# Reading an antibody interface with an Enterococcus DUF2922 protein

The starting design is an antibody Fv for which modelling finds no reliable seat on its target, a DUF2922 domain-containing protein from Enterococcus (possibly one domain of it). All structures and outcomes here are computed predictions, unverified by measurement.

Target: MKTKTTTRLTIRIQAPDAEKTVSQTVNQVMNAPEEAKMLAFGEAMAGFSKNASLAGVVETIQNEYVK

Starting design: VH: QVQLVQSGAEVKKPGASVKVSCKASGYTSDVYFLNWVRQAPGQGLEWMGEIISVLDLTYYDEKFQGRVTMTRDTSISTAYMELSRLRSDDTAVYYCARIDYDGGILYDYWGQGTTVTVSS VL: DIQMTQSPSFLSASVGDRVTITCRASQSVNDYLAWYQQKPEKAPKRLIYKADLLDSGVPSRFSGSGSGTEFTLTISSLQPEDFATYYCQQLGGLPRTFGQGTKLEIK

Numbering runs sequentially along each chain, and residues marked heavy or light belong to the binder. Each variant is made from, and compared with, the working design, meaning the best so far.

## The heavy and light binding loops

Q: Do heavy p.Phe33Met in CDR-H1 and light p.Gly92Asp in CDR-L3 affect binding?

A: They seem to: predicted binding weakens. An aromatic ring gives way to a flexible chain, and a glycine to an acid. Neither design is placed reliably, so contacts cannot explain the loss.

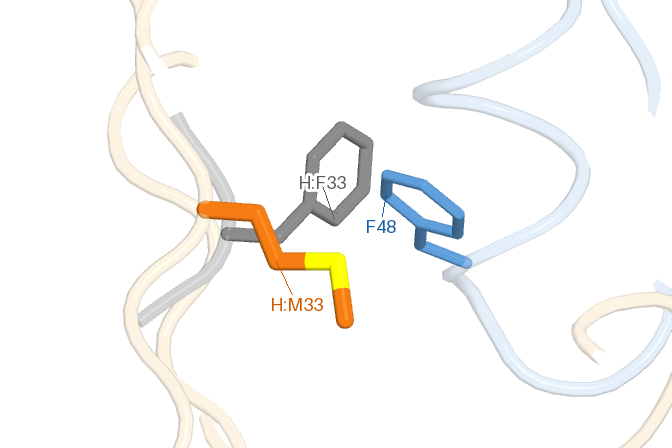
Heavy p.Phe33Met near target Phe48, with the old binder laid onto the new pose, the old side chain gray, the new one orange and the target blue. Each close-up shows one of several predicted models, with close polar atoms joined by dashes; the text goes by what most predictions agree on, which may be fewer bonds.

Q: How do heavy p.Val31Met in CDR-H1 and light p.Tyr32Phe in CDR-L1 affect the favourability of binding?

A: It is predicted to stay about level. One hydrophobic side chain lengthens and a ring loses its hydroxyl, but the pose remains uncertain. The starting design stays.

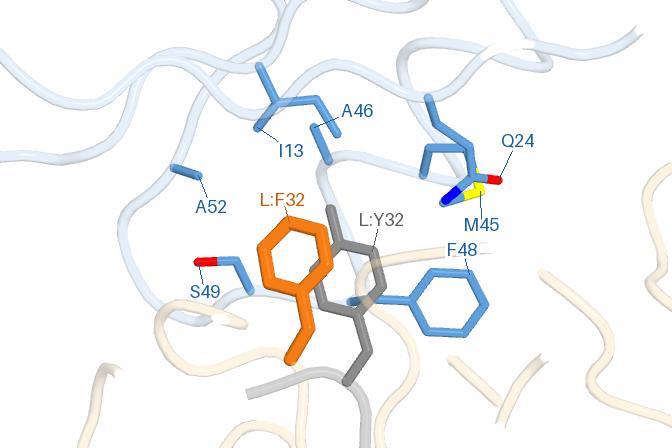
Light p.Tyr32Phe among target residues including Ile13, Met45, Phe48 and Ser49.

Q: Plainly, do heavy p.Leu57Tyr in CDR-H2 and light p.Gly93Leu in CDR-L3 help or harm?

A: They help predicted binding, and both enter the working design. A credible pose appears, with heavy Tyr57 lying against target Val26, Gln28 and Val29 and hydrogen-bonding to the Asn27 backbone. Light Leu93 meets target Gln24. The larger side chains may steady the binder along this strand and its adjoining loop, though their contributions cannot be separated.

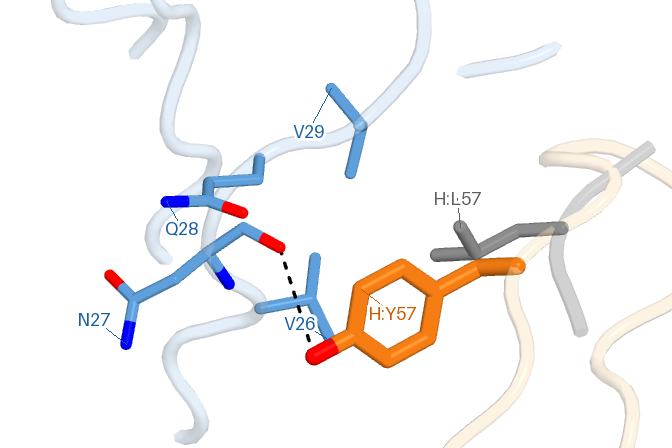
Heavy p.Leu57Tyr beside target Val26, Asn27, Gln28 and Val29.

## CDR-L3 and CDR-H1, across strand and helix

Q: Would you expect light p.Leu91Val and p.Leu94Met to loosen the binder's hold?

A: No, the modelled hold is about unchanged, and neither edit is kept. Light Val91 still reaches target Phe48, suggesting that a smaller hydrophobic side chain suffices. Light Met94 loses only leucine's glancing contact with target Val26, while heavy Val54 gains contact with target Lys37.

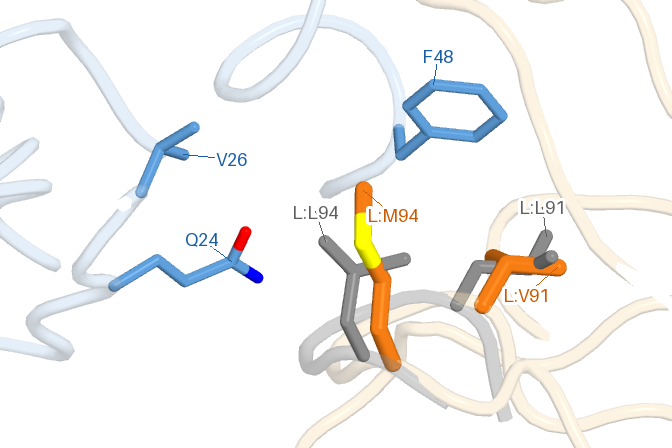
Light p.Leu91Val and p.Leu94Met with target Gln24, Val26 and Phe48.

Q: Is the variant with light p.Pro95Arg and p.Arg96Ser predicted to be the better binder?

A: No, it is predicted worse, and its pose is uncertain. Light Pro95 has no lasting target contact, and light Arg96 only grazes target Gln24 and Met45. Contacts therefore explain little; these residues may instead shape the loop.

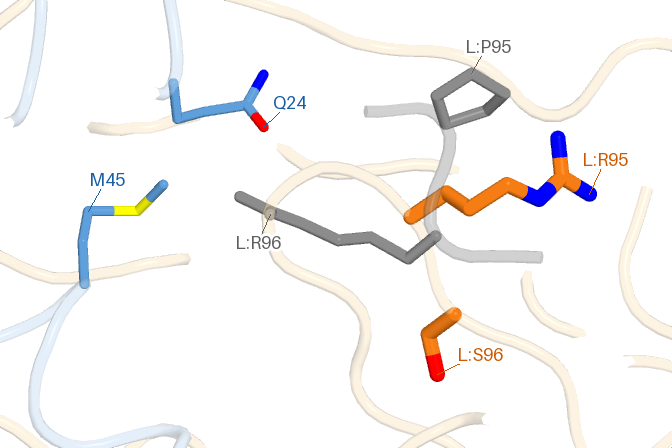
Light p.Arg96Ser and p.Pro95Arg with target Gln24 and Met45.

Q: Do light p.Gly92Asp and p.Arg96Ser affect binding?

A: Apparently so: predicted binding weakens. In the working design, the light Gly92 backbone hydrogen-bonds to target Gln24, which light Arg96 also brushes. The variant has no dependable pose. Both edits make CDR-L3 more negative, which may suit this surface poorly.

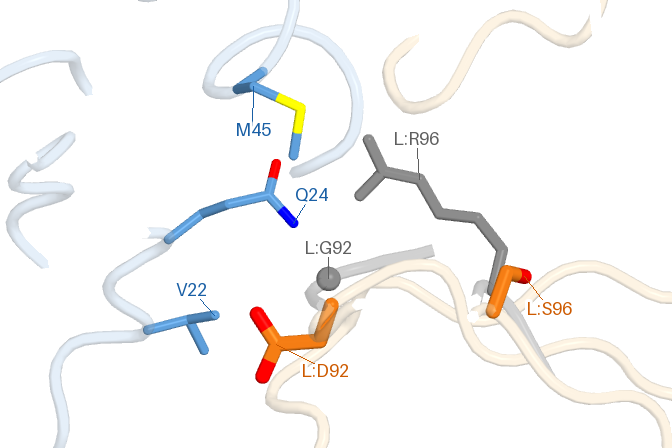
Light p.Gly92Asp and p.Arg96Ser, laid onto the earlier design's pose, with target Val22, Gln24 and Met45.

Q: What do heavy p.Val31Tyr and light p.Leu93Asp do to the favourability of binding?

A: It drops sharply in the prediction. A bulky ring replaces heavy Val31, which skims Ala40 and Ala44 on the target helix, and an acid replaces the leucine against target Gln24. Crowding or charge could be responsible, but the variant's placement is too uncertain to tell.

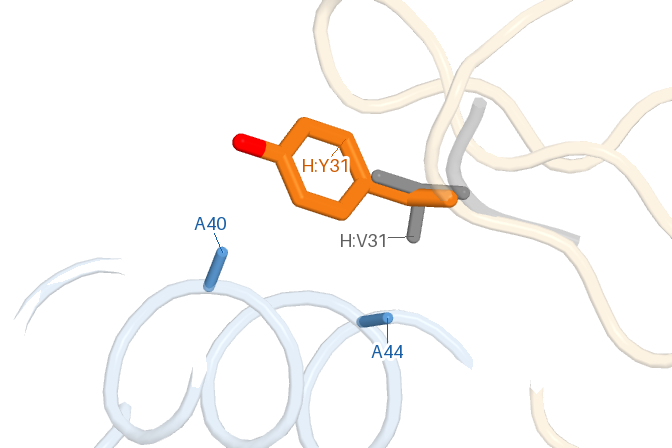
Heavy p.Val31Tyr beside target Ala40 and Ala44.

Q: Do heavy p.Val31Ile and light p.Arg96Tyr help or harm?

A: They harm predicted binding. Both original residues make only faint contact, yet the pose becomes unreliable. Every variant replacing light Arg96 fares worse, hinting at a supporting role, although a second edit always accompanies the change.

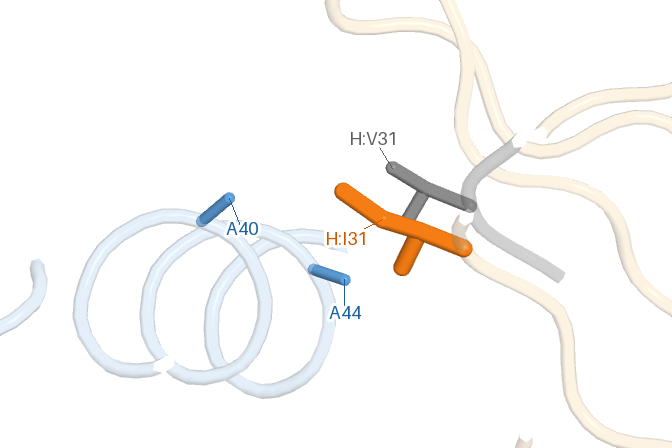
Heavy p.Val31Ile beside target Ala40 and Ala44.

Q: Would you expect heavy p.Phe33His and light p.Leu91Trp to loosen the hold?

A: Yes, the predicted hold loosens greatly, and no clear pose remains. Heavy Phe33 covers a hydrophobic patch of target Phe41, Ala44, Met45 and Phe48, and light Leu91 also meets that Phe48. Histidine may be too polar for this patch, tryptophan too large, or both.

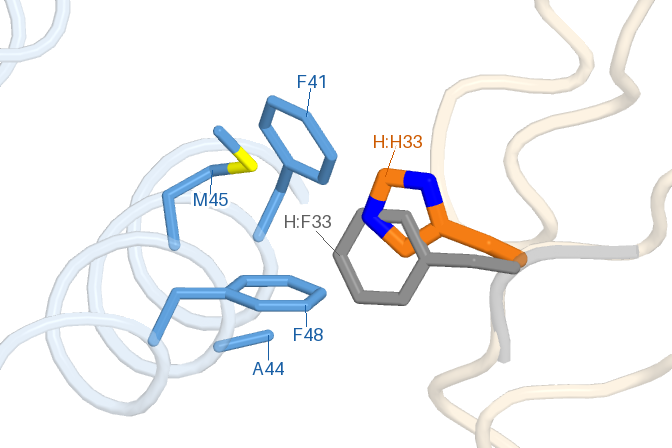
Heavy p.Phe33His with target Phe41, Ala44, Met45 and Phe48.

## CDR-H2 and the light-chain contacts

Q: Is the variant with heavy p.Tyr57Leu and light p.Asp52Tyr predicted to bind better?

A: No, it is predicted far worse, with no settled pose. It gives up the tyrosine lying along target Val26 to Val29, and the CDR-L2 acid that forms a salt bridge with target Lys50. Either loss could matter.

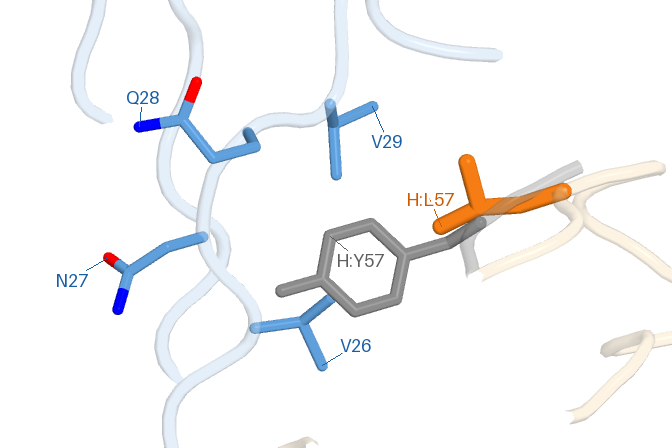
Heavy p.Tyr57Leu beside target Val26, Asn27, Gln28 and Val29.

Q: Do heavy p.Tyr57Asn and light p.Asp31Gly affect binding?

A: They don't appear to: predicted binding is similar, and neither is kept. Heavy Asn57 hydrogen-bonds to the backbone of target Gln28 and Met30 instead of Asn27. Light Gly31 loses aspartate's hydrogen bonds to target Ser49 and Lys50 and merely brushes Phe48. New contacts may compensate, including heavy Val54 against target Pro33 and Lys37.

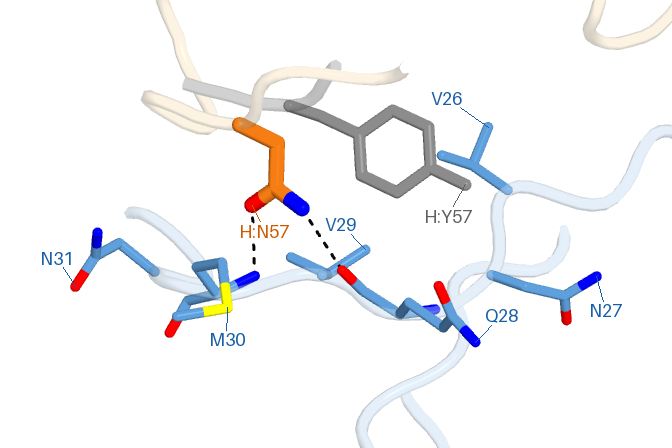
Heavy p.Tyr57Asn along target Val26 through Asn31.

Q: How do heavy p.Ile52Leu and light p.Asn30Asp affect the favourability of binding?

A: It is essentially unaffected in the model, so the working design stands. Heavy Leu52 keeps isoleucine's contact with target Phe41, while light Asp30 loses asparagine's with target Val22. Heavy Leu55 gains a backbone hydrogen bond to target Met30 as heavy Tyr57 loses its bond to target Asn27, perhaps an even trade.

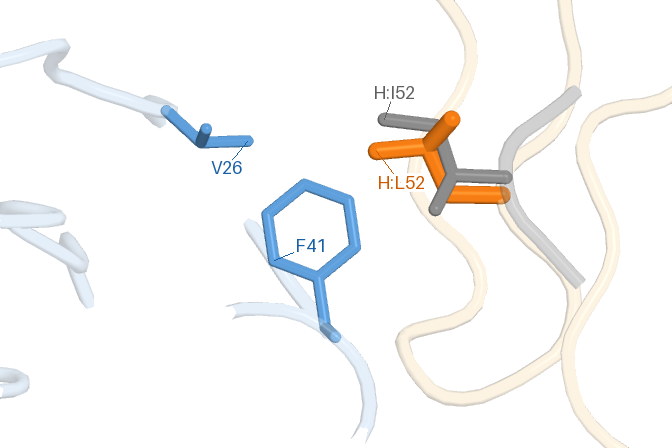
Heavy p.Ile52Leu with target Val26 and Phe41.

Q: Plainly, do light p.Tyr32Ile and p.Leu93Asn help or harm?

A: They help predicted binding greatly, and both are carried forward. Light Ile32 still rests on target Phe48 and Ser49 but gives up tyrosine's packing and hydrogen bond at Met45. Light Asn93 lets go of target Gln24. These losses do not explain the gain. The binder may sit better overall, since heavy Val54 now meets target Lys37 and light Leu53 meets target Lys50.

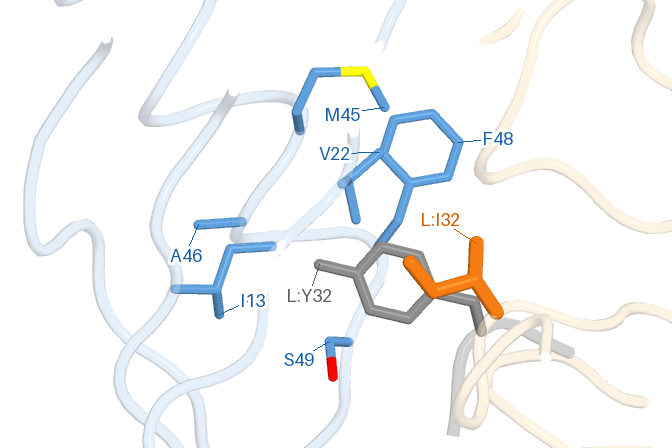
Light p.Tyr32Ile among target residues including Met45, Phe48 and Ser49.

Q: Would you expect heavy p.Tyr57Val and light p.Ile32Phe to loosen the hold?

A: No, the computed hold is much the same, and neither is kept. Heavy Val57 touches target Val26 and Val29, where tyrosine touches Val26 and Gln28. Light Phe32 adds contacts with target Ile13, Val22 and Met45. Light Asp31 gains a salt bridge to target Lys20, while light Leu53 leaves target Lys50. Broader contact brings no clear advantage here.

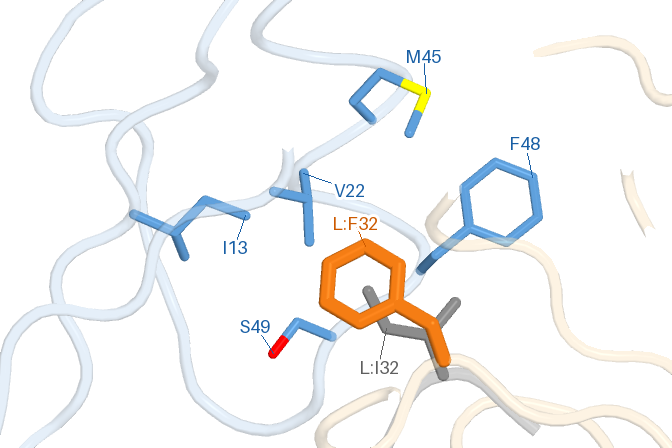
Light p.Ile32Phe with target Ile13, Val22, Met45, Phe48 and Ser49.

Q: Is the variant with heavy p.Leu55Phe and light p.Leu94Met predicted to be the better binder?

A: No, it is predicted worse. Heavy Phe55 retains leucine's contacts with target Leu9 and Phe41 and adds Pro33, while light position 94 makes no steady contact either way. The ring may fit awkwardly, but the contacts show no clear cause.

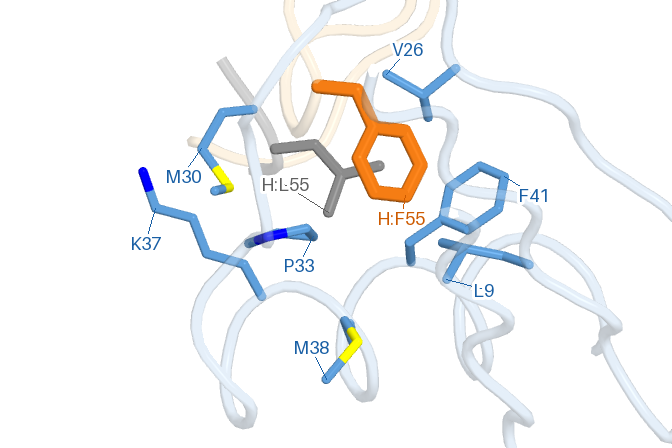
Heavy p.Leu55Phe among target residues including Leu9, Pro33 and Phe41.

## CDR-L2 and CDR-L3

Q: Do light p.Gly92Phe and p.Asn93Leu affect binding?

A: They seem to: predicted binding improves, and both join the working design. Light Phe92 trades glycine's backbone hydrogen bond to target Gln24 for packing against Val22 and Gln24. Neither residue at light position 93 holds a contact here. Covering the strand with a ring is a plausible reason, though no variant isolates it.

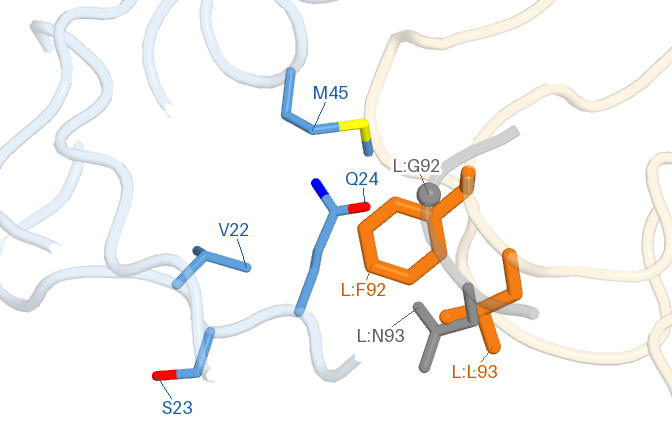
Light p.Gly92Phe and p.Asn93Leu with target Val22, Ser23, Gln24 and Met45.

Q: What do light p.Asp52Gln and p.Leu91Gly do to the favourability of binding?

A: It falls steeply in the prediction. Light Gln52 offers target Lys50 a hydrogen bond in place of a salt bridge, and light Gly91 has no side chain to cover target Phe48. Light Asp31, Ile32 and Leu53 also lose packing along the target's Ser49–Lys50 loop. Lost charge pairing and lost hydrophobic cover may both contribute.

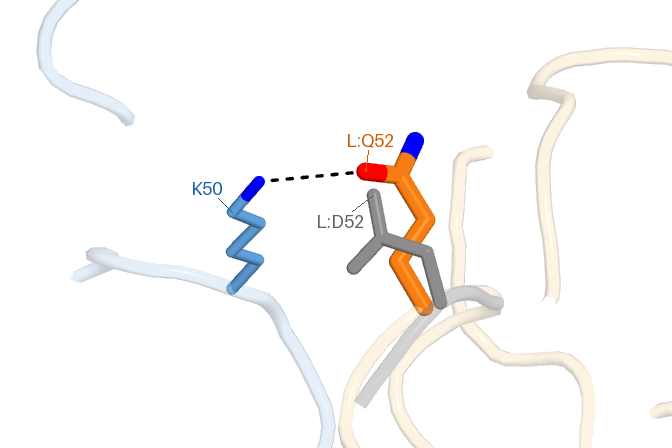
Light p.Asp52Gln beside target Lys50.

Q: Do light p.Lys50Val and p.Phe92Val help or harm?

A: They harm predicted binding, so neither is kept. Light Val50 still lies against target Phe48, Ser49 and Lys50 but lacks lysine's hydrogen bond to the Gly47 backbone. Light Val92 keeps contact with target Val22 and swaps packing against Gln24 for a backbone hydrogen bond. Light Arg96 also bonds to target Gln24, but heavy Tyr57 and light Asp31 and Ile32 lose some packing, suggesting a less snug fit.

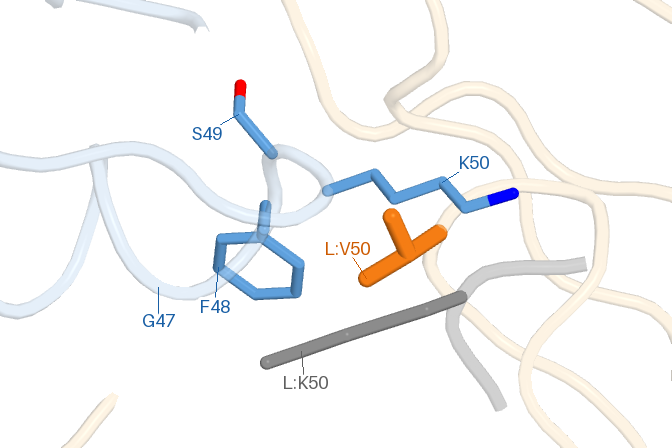
Light p.Lys50Val with target Gly47, Phe48, Ser49 and Lys50.

## The whole interface

The best design overall carries heavy p.Leu57Tyr and light p.Tyr32Ile, p.Gly92Phe and p.Gly93Leu. It is predicted to bind far better than the start, with moderate confidence in the modelled interface.

Final design: VH: QVQLVQSGAEVKKPGASVKVSCKASGYTSDVYFLNWVRQAPGQGLEWMGEIISVLDYTYYDEKFQGRVTMTRDTSISTAYMELSRLRSDDTAVYYCARIDYDGGILYDYWGQGTTVTVSS VL: DIQMTQSPSFLSASVGDRVTITCRASQSVNDILAWYQQKPEKAPKRLIYKADLLDSGVPSRFSGSGSGTEFTLTISSLQPEDFATYYCQQLFLLPRTFGQGTKLEIK

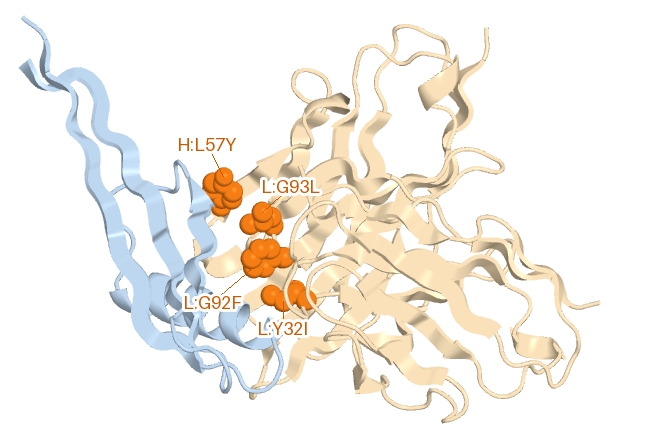
The final complex, with the target pale blue, the binder pale orange and side chains that differ from the start as orange spheres.

The predictions favour hydrophobic cover for the target helix around Phe41 and Phe48. Heavy Phe33 spans both rings. Heavy Ile52, Val54 and Leu55 surround target Phe41, while heavy Ile99 and Leu106 and light Ile32 and Leu91 gather at target Phe48.

The target's Gly47 to Lys50 stretch appears to want polar partners, especially an acid at light 52 and a hydrogen-bond donor at light 50. Along the target strand, the favoured design has aromatic rings at light 92 and heavy 57, although variants with asparagine or valine at heavy 57 fare comparably.

Because the edits come in pairs, single-position warnings are inferences. The predictions disfavour histidine at heavy 33, tyrosine at heavy 31, phenylalanine at heavy 55 and leucine at heavy 57. On the light chain, they argue against glycine or tryptophan at 91, aspartate at 92 or 93, and replacing Lys50, Asp52 or Arg96.